Changes to a nanobody against inorganic diphosphatase

The target is inorganic diphosphatase: MLRTWIGQSVKVVIDRPLGSQHTQHGFTYPVNYGYVPGVPAPDGEDLDAYVLGIDYPLHEFVGVCIAVIHRLDDKDDKLVLAKEGQNFTDEEILTLTAFQEQWFTPVLLRNSSTISAKSVKE

The starting nanobody, numbered sequentially rather than by an antibody scheme: DVQLVESGGGSVQAGGSLRLSCAASGKTSSIRAMGWFRQAPGKEREGVAAGNRYVPLTYYADSVKGRFTVSLDNAENTVYLQMNSLKPEDTALYYCAAVLDGSGASSFDDLEFYWGQGTQVTVSS

Predicted starting complex, target first:
């Protein structure tokens, strides 16, 4: 279940660092973007992830999955990661990922309560 | 297929306003999102603003936030760009773009964009 990622610590490799440019479509990545190595998404490609709350480019990141973006028109899901203890509202997450998600039909998946980056299960 | 026709471009003094329109025709019931890109001479095309038919999601480039407003009229298959407080840096050819449902795209690189021919916006100081 995609929701099982929420609350977990996840390591990602950043292949689109903050500030890098997408040459085919002419936009600049306003957040770090990457993938979870060796974990395929349902479409067979590596599972992609947004990293929020870091204002400089990264090469890798370890953080907490605070949400999953589920795209209604395909099986391509994205993780949303943040530093432990950082909180983002649904609106903030959607705004920060809109540079890419504006062209799809995203639904934001959270647990039954707003997930803080702190662990509520020890 | 979808055809896109922009209008509303022109010349204006810095600080002025313009409103762009883009009407879609053809297979319009399948449109998922519409938006605006721009290209200044010698620069790469960049995304400006976009709206989505199915979710209340709008996008604005940082350089235009607070000055530009995108709106989508789903009944008329038309996207608008209200441009206020225009600056000389906003001078560019503005392109309307659309993406349809059922693209099957798994990544942004795989999206099939439909493009208009562009409308020129010139902002003089």
């Amino acid at each position: 279940m995609l929701r099982t990622w929420i609350g977990q610590s996840v390591k990602v490799v950043i292949d689109r660092p903050l500030g890098s440019q997408h040459t085919q479509h002419g936009f600049t990545y306003p957040v770090n973007y990457g993938y979870v190595p060796g974990v395929p998404a349902p479409d067979g490609e590596d599972l992609d992830a947004y990293v929020l709350g870091i204002d400089y480019p990264l090469h890798e990141f370890v953080g907490v999955c605070i949400a999953v973006i589920h795209r209604l028109d395909d099986k391509d899901d994205k993780l949303v990661l943040a530093k432990e203890g950082q909180n983002f509202t649904d609106e903030e997450i959607l705004t920060l990922t809109a540079f890419q998600e504006q062209w799809f039909t995203p639904v934001l998946l959270r647990n039954s309560s707003t997930i803080s980056a702190k662990s509520v299960k020890e | 297929d979808v055809q896109l026709v922009e209008s509303g471009g022109g010349s204006v003094q810095a600080g002025g306003s313009l409103r762009l329109s883009c009407a879609a025709s053809g297979k319009t019931s399948s449109i998922r999102a519409m938006g605006w890109f721009r290209q200044a001479p010698g620069k790469e095309r960049e995304g400006v603003a976009a709206g989505n038919r199915y979710v209340p999601l709008t996008y604005y480039a940082d350089s235009v936030k607070g000055r530009f407003t995108v709106s989508l009229d789903n009944a008329e298959n038309t996207v608008y760009l209200q441009m206020n407080s225009l600056k000389p840096e906003d001078t560019a050819l503005y392109y309307c773009a659309a993406v349809l449902d059922g693209s099957g795209a798994s990544s942004f690189d795989d999206l099939e964009f439909y493009w208009g021919q562009g409308t020129q916006v010139t902002v003089s100081s």

All structures and effects on binding described here are computed, not measured.

1. The first variant pairs p.Tyr59Trp in CDR2 with p.Asp109Glu in CDR3. In the starting design, our reference, Tyr59 lies against the target's Ala98, Phe99 and Gln102, and Asp109 hydrogen-bonds to its His22. Following these changes, the complex is predicted to be about equally stable. Trp59 also reaches target Phe27, and Glu109 trades the hydrogen bond for a salt bridge to target Arg16. Elsewhere, binder Arg32 gains a salt bridge to target Asp74, while binder Tyr54 leaves target Thr105. The gains and losses may cancel, and neither change is kept.

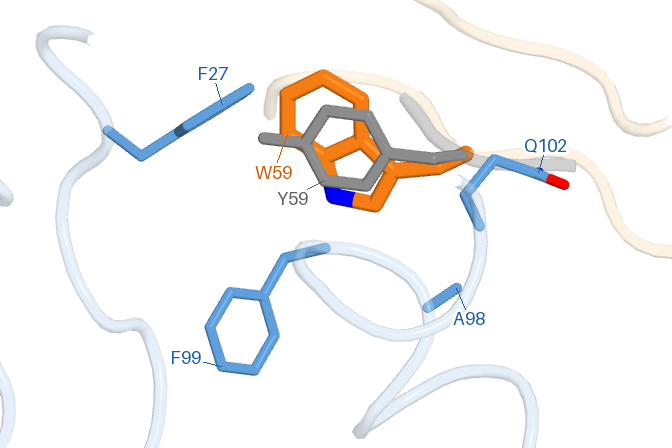
The p.Tyr59Trp site with target Phe27, Ala98, Phe99 and Gln102, showing the old side chain in gray, the new one in orange and target residues in blue. Dashes in these pictures mark polar contacts in a single prediction; only those that persist from model to model count as bonds in the text.

2. Next, p.Tyr59Phe removes a hydroxyl from the same ring, and p.Phe108Met replaces a CDR3 ring that sits among the target's His22, His25, Phe27 and Trp103. If the binder takes on both, its engagement with the target will likely be preserved. Phe59 keeps the tyrosine's partners. Met108 touches target His22, Phe27, Gln100, Trp103 and Phe104, and its backbone hydrogen-bonds to His25. A flexible nonpolar chain seems an adequate substitute for the ring, but the reference stays.

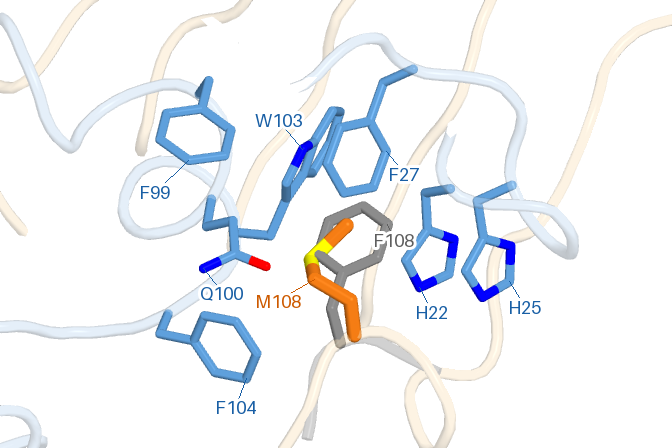
The p.Phe108Met site with target His22, His25, Phe27, Gln100, Trp103 and Phe104.

3. The change p.Tyr59Ile puts a branched aliphatic side chain in place of the ring lying on target Ala98, Phe99 and Gln102. For this variant, binding probably deteriorates, and it is set aside. The binder cannot be placed reliably, so there are no new contacts to read. Since phenylalanine and tryptophan were accommodated, I suspect this stretch of target helix needs a broad, flat face against it.

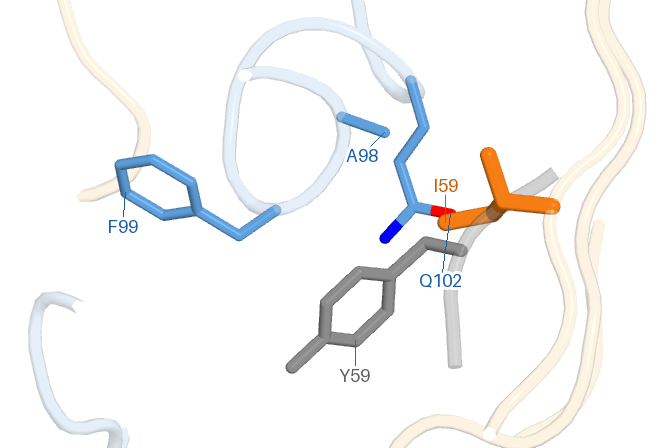
The p.Tyr59Ile site with target Ala98, Phe99 and Gln102.

4. Here p.Phe108Leu and p.Phe113Gln remove two CDR3 rings. Both touch the target's His25 and Trp103, and Phe108 also meets His22 and Phe27. The result is likely a poorer binder than the reference, which stands. No dependable arrangement of the complex emerges. Thinning the nonpolar cover around target Trp103 could explain this, but the two changes cannot be judged separately.

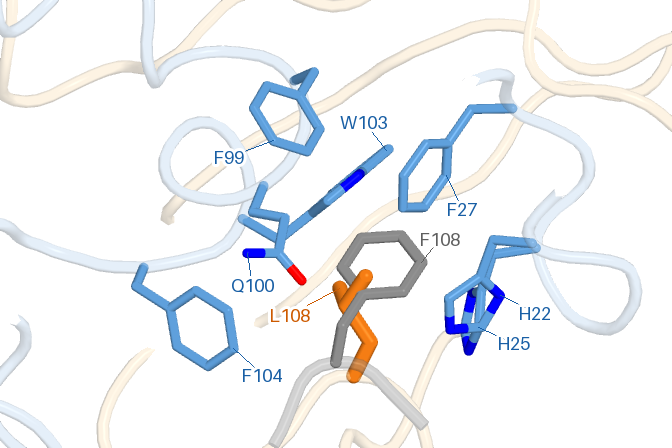
The p.Phe108Leu site with target His22, His25, Phe27, Trp103 and Phe104.

5. The pair p.Ala33Val in CDR1 and p.Leu111Phe in CDR3 enlarges two residues that touch target Trp103, with Leu111 also contacting target Phe104. The predicted interface is far worse than that of the reference, and both changes are dropped. The binder's position becomes uncertain. Crowding around the target's tryptophan is plausible, though either change could be responsible.

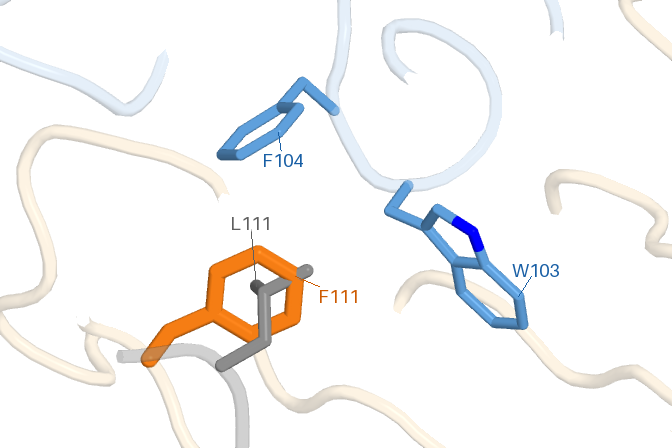
The p.Leu111Phe site with target Trp103 and Phe104.

6. This variant combines p.Ser107Ile with p.Asp109Glu, both in CDR3. Ser107 only grazes target Phe104, while Asp109 hydrogen-bonds to target His22. As long as both changes are included, the binder is expected to outbind the reference, so this becomes the new reference. Ile107 rests on the target's Tyr33. Glu109 stays against target His22, forms a salt bridge with Arg16 and hydrogen-bonds to Tyr29. Binder Ser106 adds hydrogen bonds to target Asp76 and Lys78, and framework Arg45 makes a backbone one to target Gly26, although binder Phe108 loses His22. A new nonpolar contact and a longer acid probably seat the loop better. Glu109 brought no net gain in variant 1, but its partner change differed, so the credit stays with the pair.

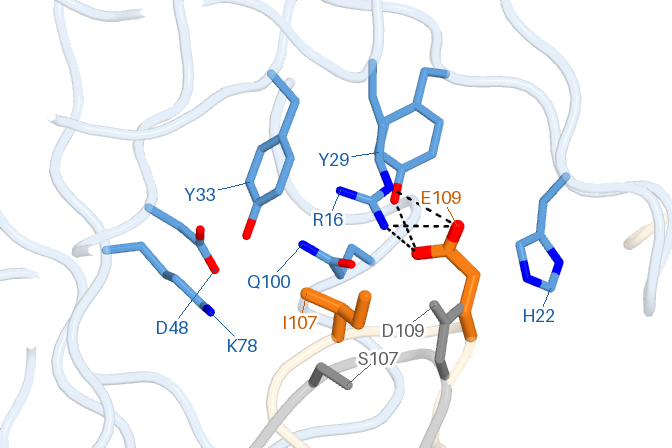
The p.Ser107Ile and p.Asp109Glu sites with target Arg16, His22, Tyr29, Tyr33 and Lys78.

7. Now comes p.Phe108Ile alone. In the reference, Phe108 contacts the target's His25, Phe27, Gln100 and Trp103, with a hydrogen bond from its backbone to Gln100. Following the change, the modelled complex is more stable, and Ile108 is carried forward. It keeps all of these contacts except His25. Binder Phe37 and Phe113 now both reach target Phe27, while the bond from binder Arg45 to target Gly26 goes. The more compact side chain may still fill the site while letting the neighboring rings close in.

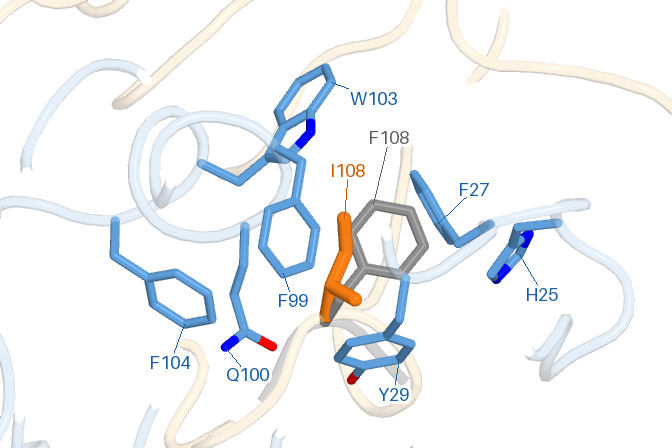
The p.Phe108Ile site with target His25, Phe27, Gln100, Trp103 and Phe104.

8. The change p.Tyr59Phe returns on its own, with Tyr59 still lying on target Ala98, Phe99 and Gln102. If the binder takes it on, engagement will likely stay much the same, and the reference keeps its tyrosine. Phe59 touches the same residues, which suggests that the ring does the work and the hydroxyl adds little.

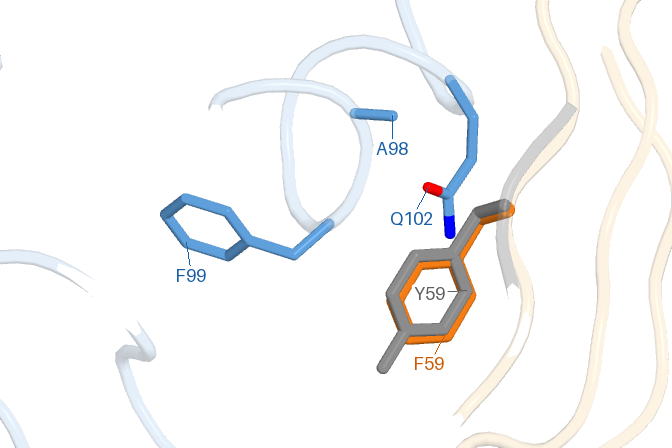
The p.Tyr59Phe site with target Ala98, Phe99 and Gln102.

9. With p.Ile108Lys, a positive charge replaces the side chain nestled against target Phe27, Gln100 and Trp103. For this variant, binding probably deteriorates sharply, so Ile108 stays. The binder shifts, and Lys108 ends up against the target's Glu45, away from the isoleucine's partners. Binder Ser106 loses its hydrogen bonds to target Arg71 and Asp76, and binder Phe37 leaves target Phe27. The likely cause is the cost of burying a charge among aromatic rings, which new contacts at target His25 and Gly26 do not seem to repay.

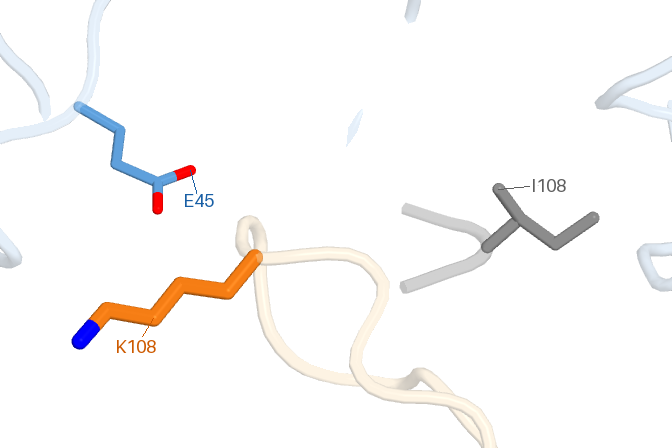
The p.Ile108Lys site with target Glu45, the old binder laid onto the new pose.

10. The change p.Tyr59Trp, now by itself, enlarges the ring facing target Ala98, Phe99 and Gln102. This is likely a better binder than the reference, and it takes over that role. Trp59 has the same partners, and the backbone of binder Gly51 gains a hydrogen bond to target Gln102. The broader indole may cover the helix more fully and settle CDR2 against it. No gain showed in variant 1, where CDR3 was different, so the benefit may depend on the rest of the binder.

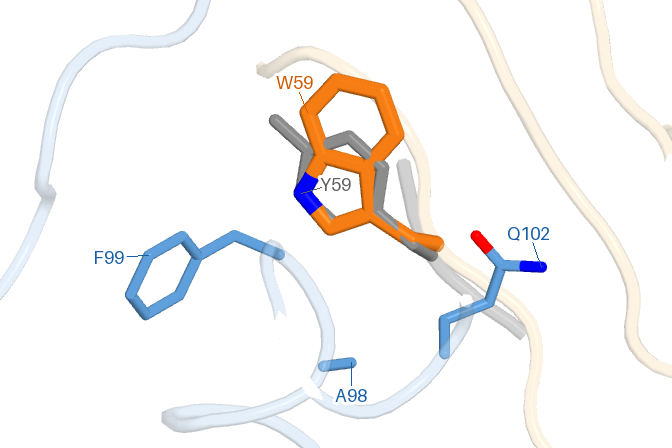
The p.Tyr59Trp site with target Ala98, Phe99 and Gln102.

11. In CDR2, p.Asn52Phe replaces an amide that hydrogen-bonds to the backbone of target Gln102 and Phe104. The interface is predicted to be far worse than that of the reference, and Asn52 is retained. Phe52 touches target Gln102, Trp103 and Phe104, but its ring cannot make those bonds. Binder Ala50 and Gly51 also lose target Gln102, and binder Leu57 loses target Leu94. The bulky ring probably pushes the loop away while depriving the target's backbone of a polar partner.

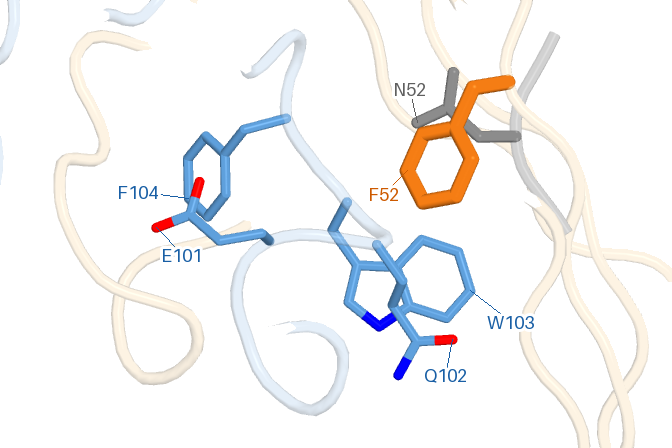
The p.Asn52Phe site with target Glu101, Gln102, Trp103 and Phe104.

12. The change p.Ile108Gly removes the side chain that meets target Phe27, Gln100 and Trp103. With it included, the binder is expected to fall far short of the reference, which is unchanged. Gly108 makes no lasting contact and the binder moves. Hydrogen bonds are lost from binder Gly51 to target Gln102, and from binder Ser106 to target Arg71 and Asp76. Together with the lysine result, this suggests that nonpolar bulk at position 108 anchors the binder, though glycine may also loosen the loop.

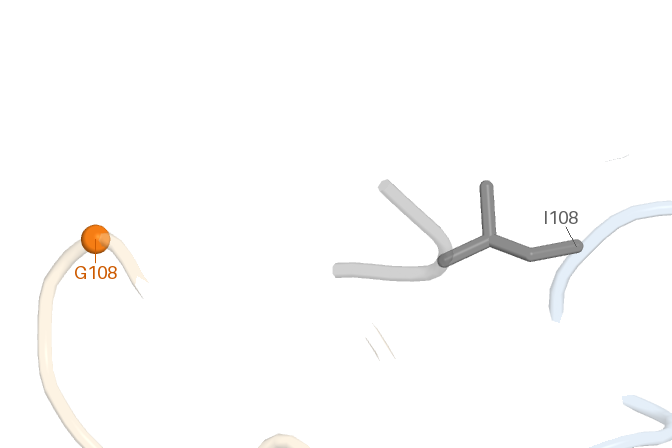
The p.Ile108Gly site, the old binder laid onto the new pose, with no target residue near enough to draw.

13. In p.Leu57Tyr, a ring replaces the CDR2 leucine that lies along the target's Leu94, Ala98, Glu101 and Gln102. Following this change, the complex is predicted to be less stable, so the leucine stays. Tyr57 keeps three of those partners but exchanges Glu101 for Pro106, and binder Gly51 loses its hydrogen bond to target Gln102. The longer, stiffer side chain may fit the helix less closely.

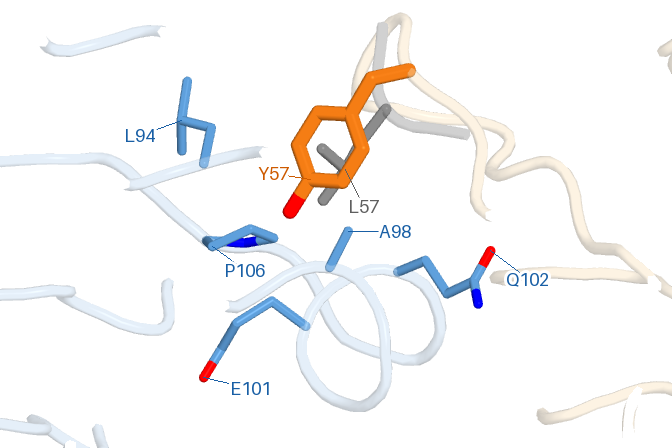
The p.Leu57Tyr site with target Leu94, Ala98, Glu101, Gln102 and Pro106.

14. The change p.Arg32Asp reverses a charge in CDR1. Arg32 forms salt bridges with target Asp73 and Asp74, lies against Phe104 and hydrogen-bonds to the backbone of Trp103. If the binder takes on aspartate, its engagement will likely be impaired, and the change is not kept. Asp32 makes none of these interactions and sits near the like charge of target Asp73, while framework Trp115 loses target His25. Repulsion probably adds to the loss, particularly as binder Asp101 is already close to Asp73.

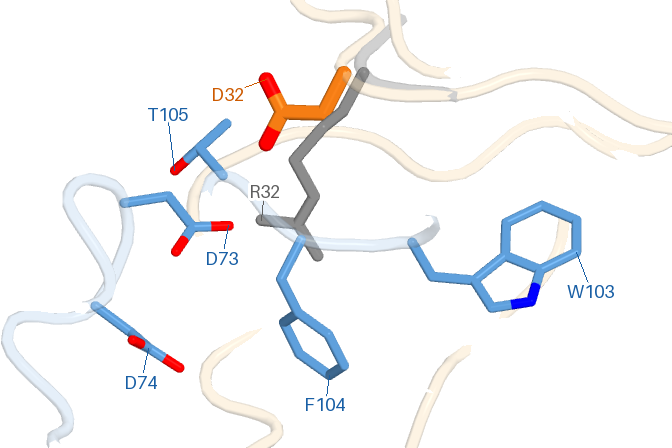
The p.Arg32Asp site with target Asp73, Asp74, Trp103 and Phe104.

15. The change p.Ala33Leu enlarges the CDR1 methyl group that touches target Trp103. For this variant, binding probably deteriorates greatly, and the reference stands. The prediction settles on no trustworthy placement. As variant 5 also enlarged this residue and fared badly, the simplest inference is that the target's tryptophan leaves little room here.

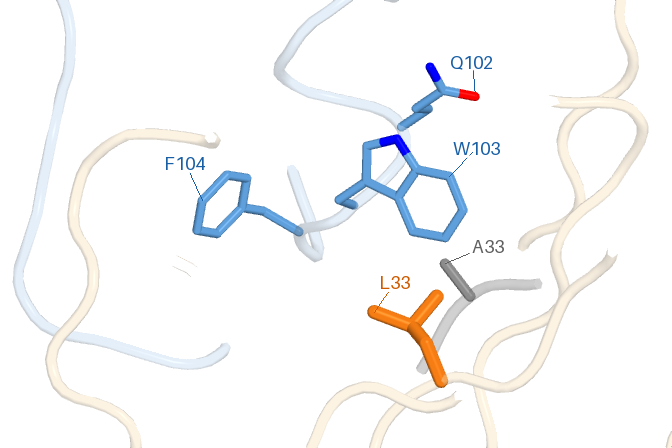
The p.Ala33Leu site with target Gln102, Trp103 and Phe104.

The best design overall is variant 10, which carries p.Tyr59Trp, p.Ser107Ile, p.Phe108Ile and p.Asp109Glu. It is predicted to bind far better than the starting nanobody, with a confidently modelled interface.

Its sequence is: DVQLVESGGGSVQAGGSLRLSCAASGKTSSIRAMGWFRQAPGKEREGVAAGNRYVPLTWYADSVKGRFTVSLDNAENTVYLQMNSLKPEDTALYYCAAVLDGSGASIIEDLEFYWGQGTQVTVSS

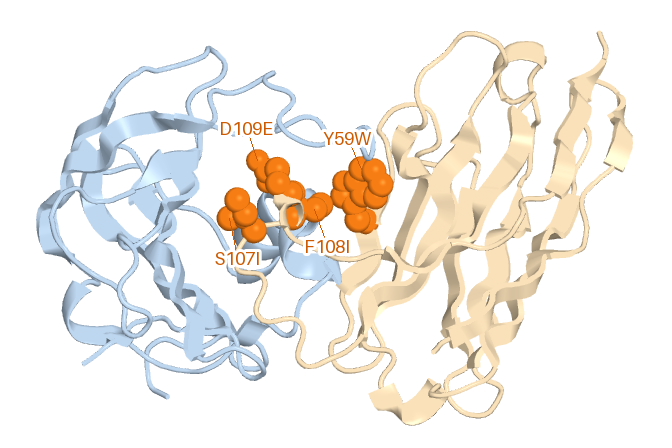
The final complex, with the target in pale blue, the binder in pale orange and the side chains that differ from the start as orange spheres.

For this target, the predictions favor a close nonpolar fit around its Trp103 and nearby Phe27. Binder Ala33, Phe37, Ala50, Val99, Ile108, Leu111 and Phe113 surround the tryptophan. Position 33 appears to need a small side chain, and position 108 a substantial hydrophobic one, with isoleucine preferred over phenylalanine. Along the target helix from Leu94 to Gln102, the predictions favor leucine over tyrosine at binder position 57 and an aromatic ring at 59, ideally tryptophan.

Around this core, they favor matched polar partners in the binder: Arg32 for the target's Asp73 and Asp74, and Asn52 for the backbone of its Gln102 and Phe104. Ile107 against target Tyr33 and Glu109 reaching target Arg16 and Tyr29 are favored as a pair. The predictions argue against extra bulk at 33, a ring in place of Asn52, isoleucine at 59, lysine or glycine at 108, and an acid at 32.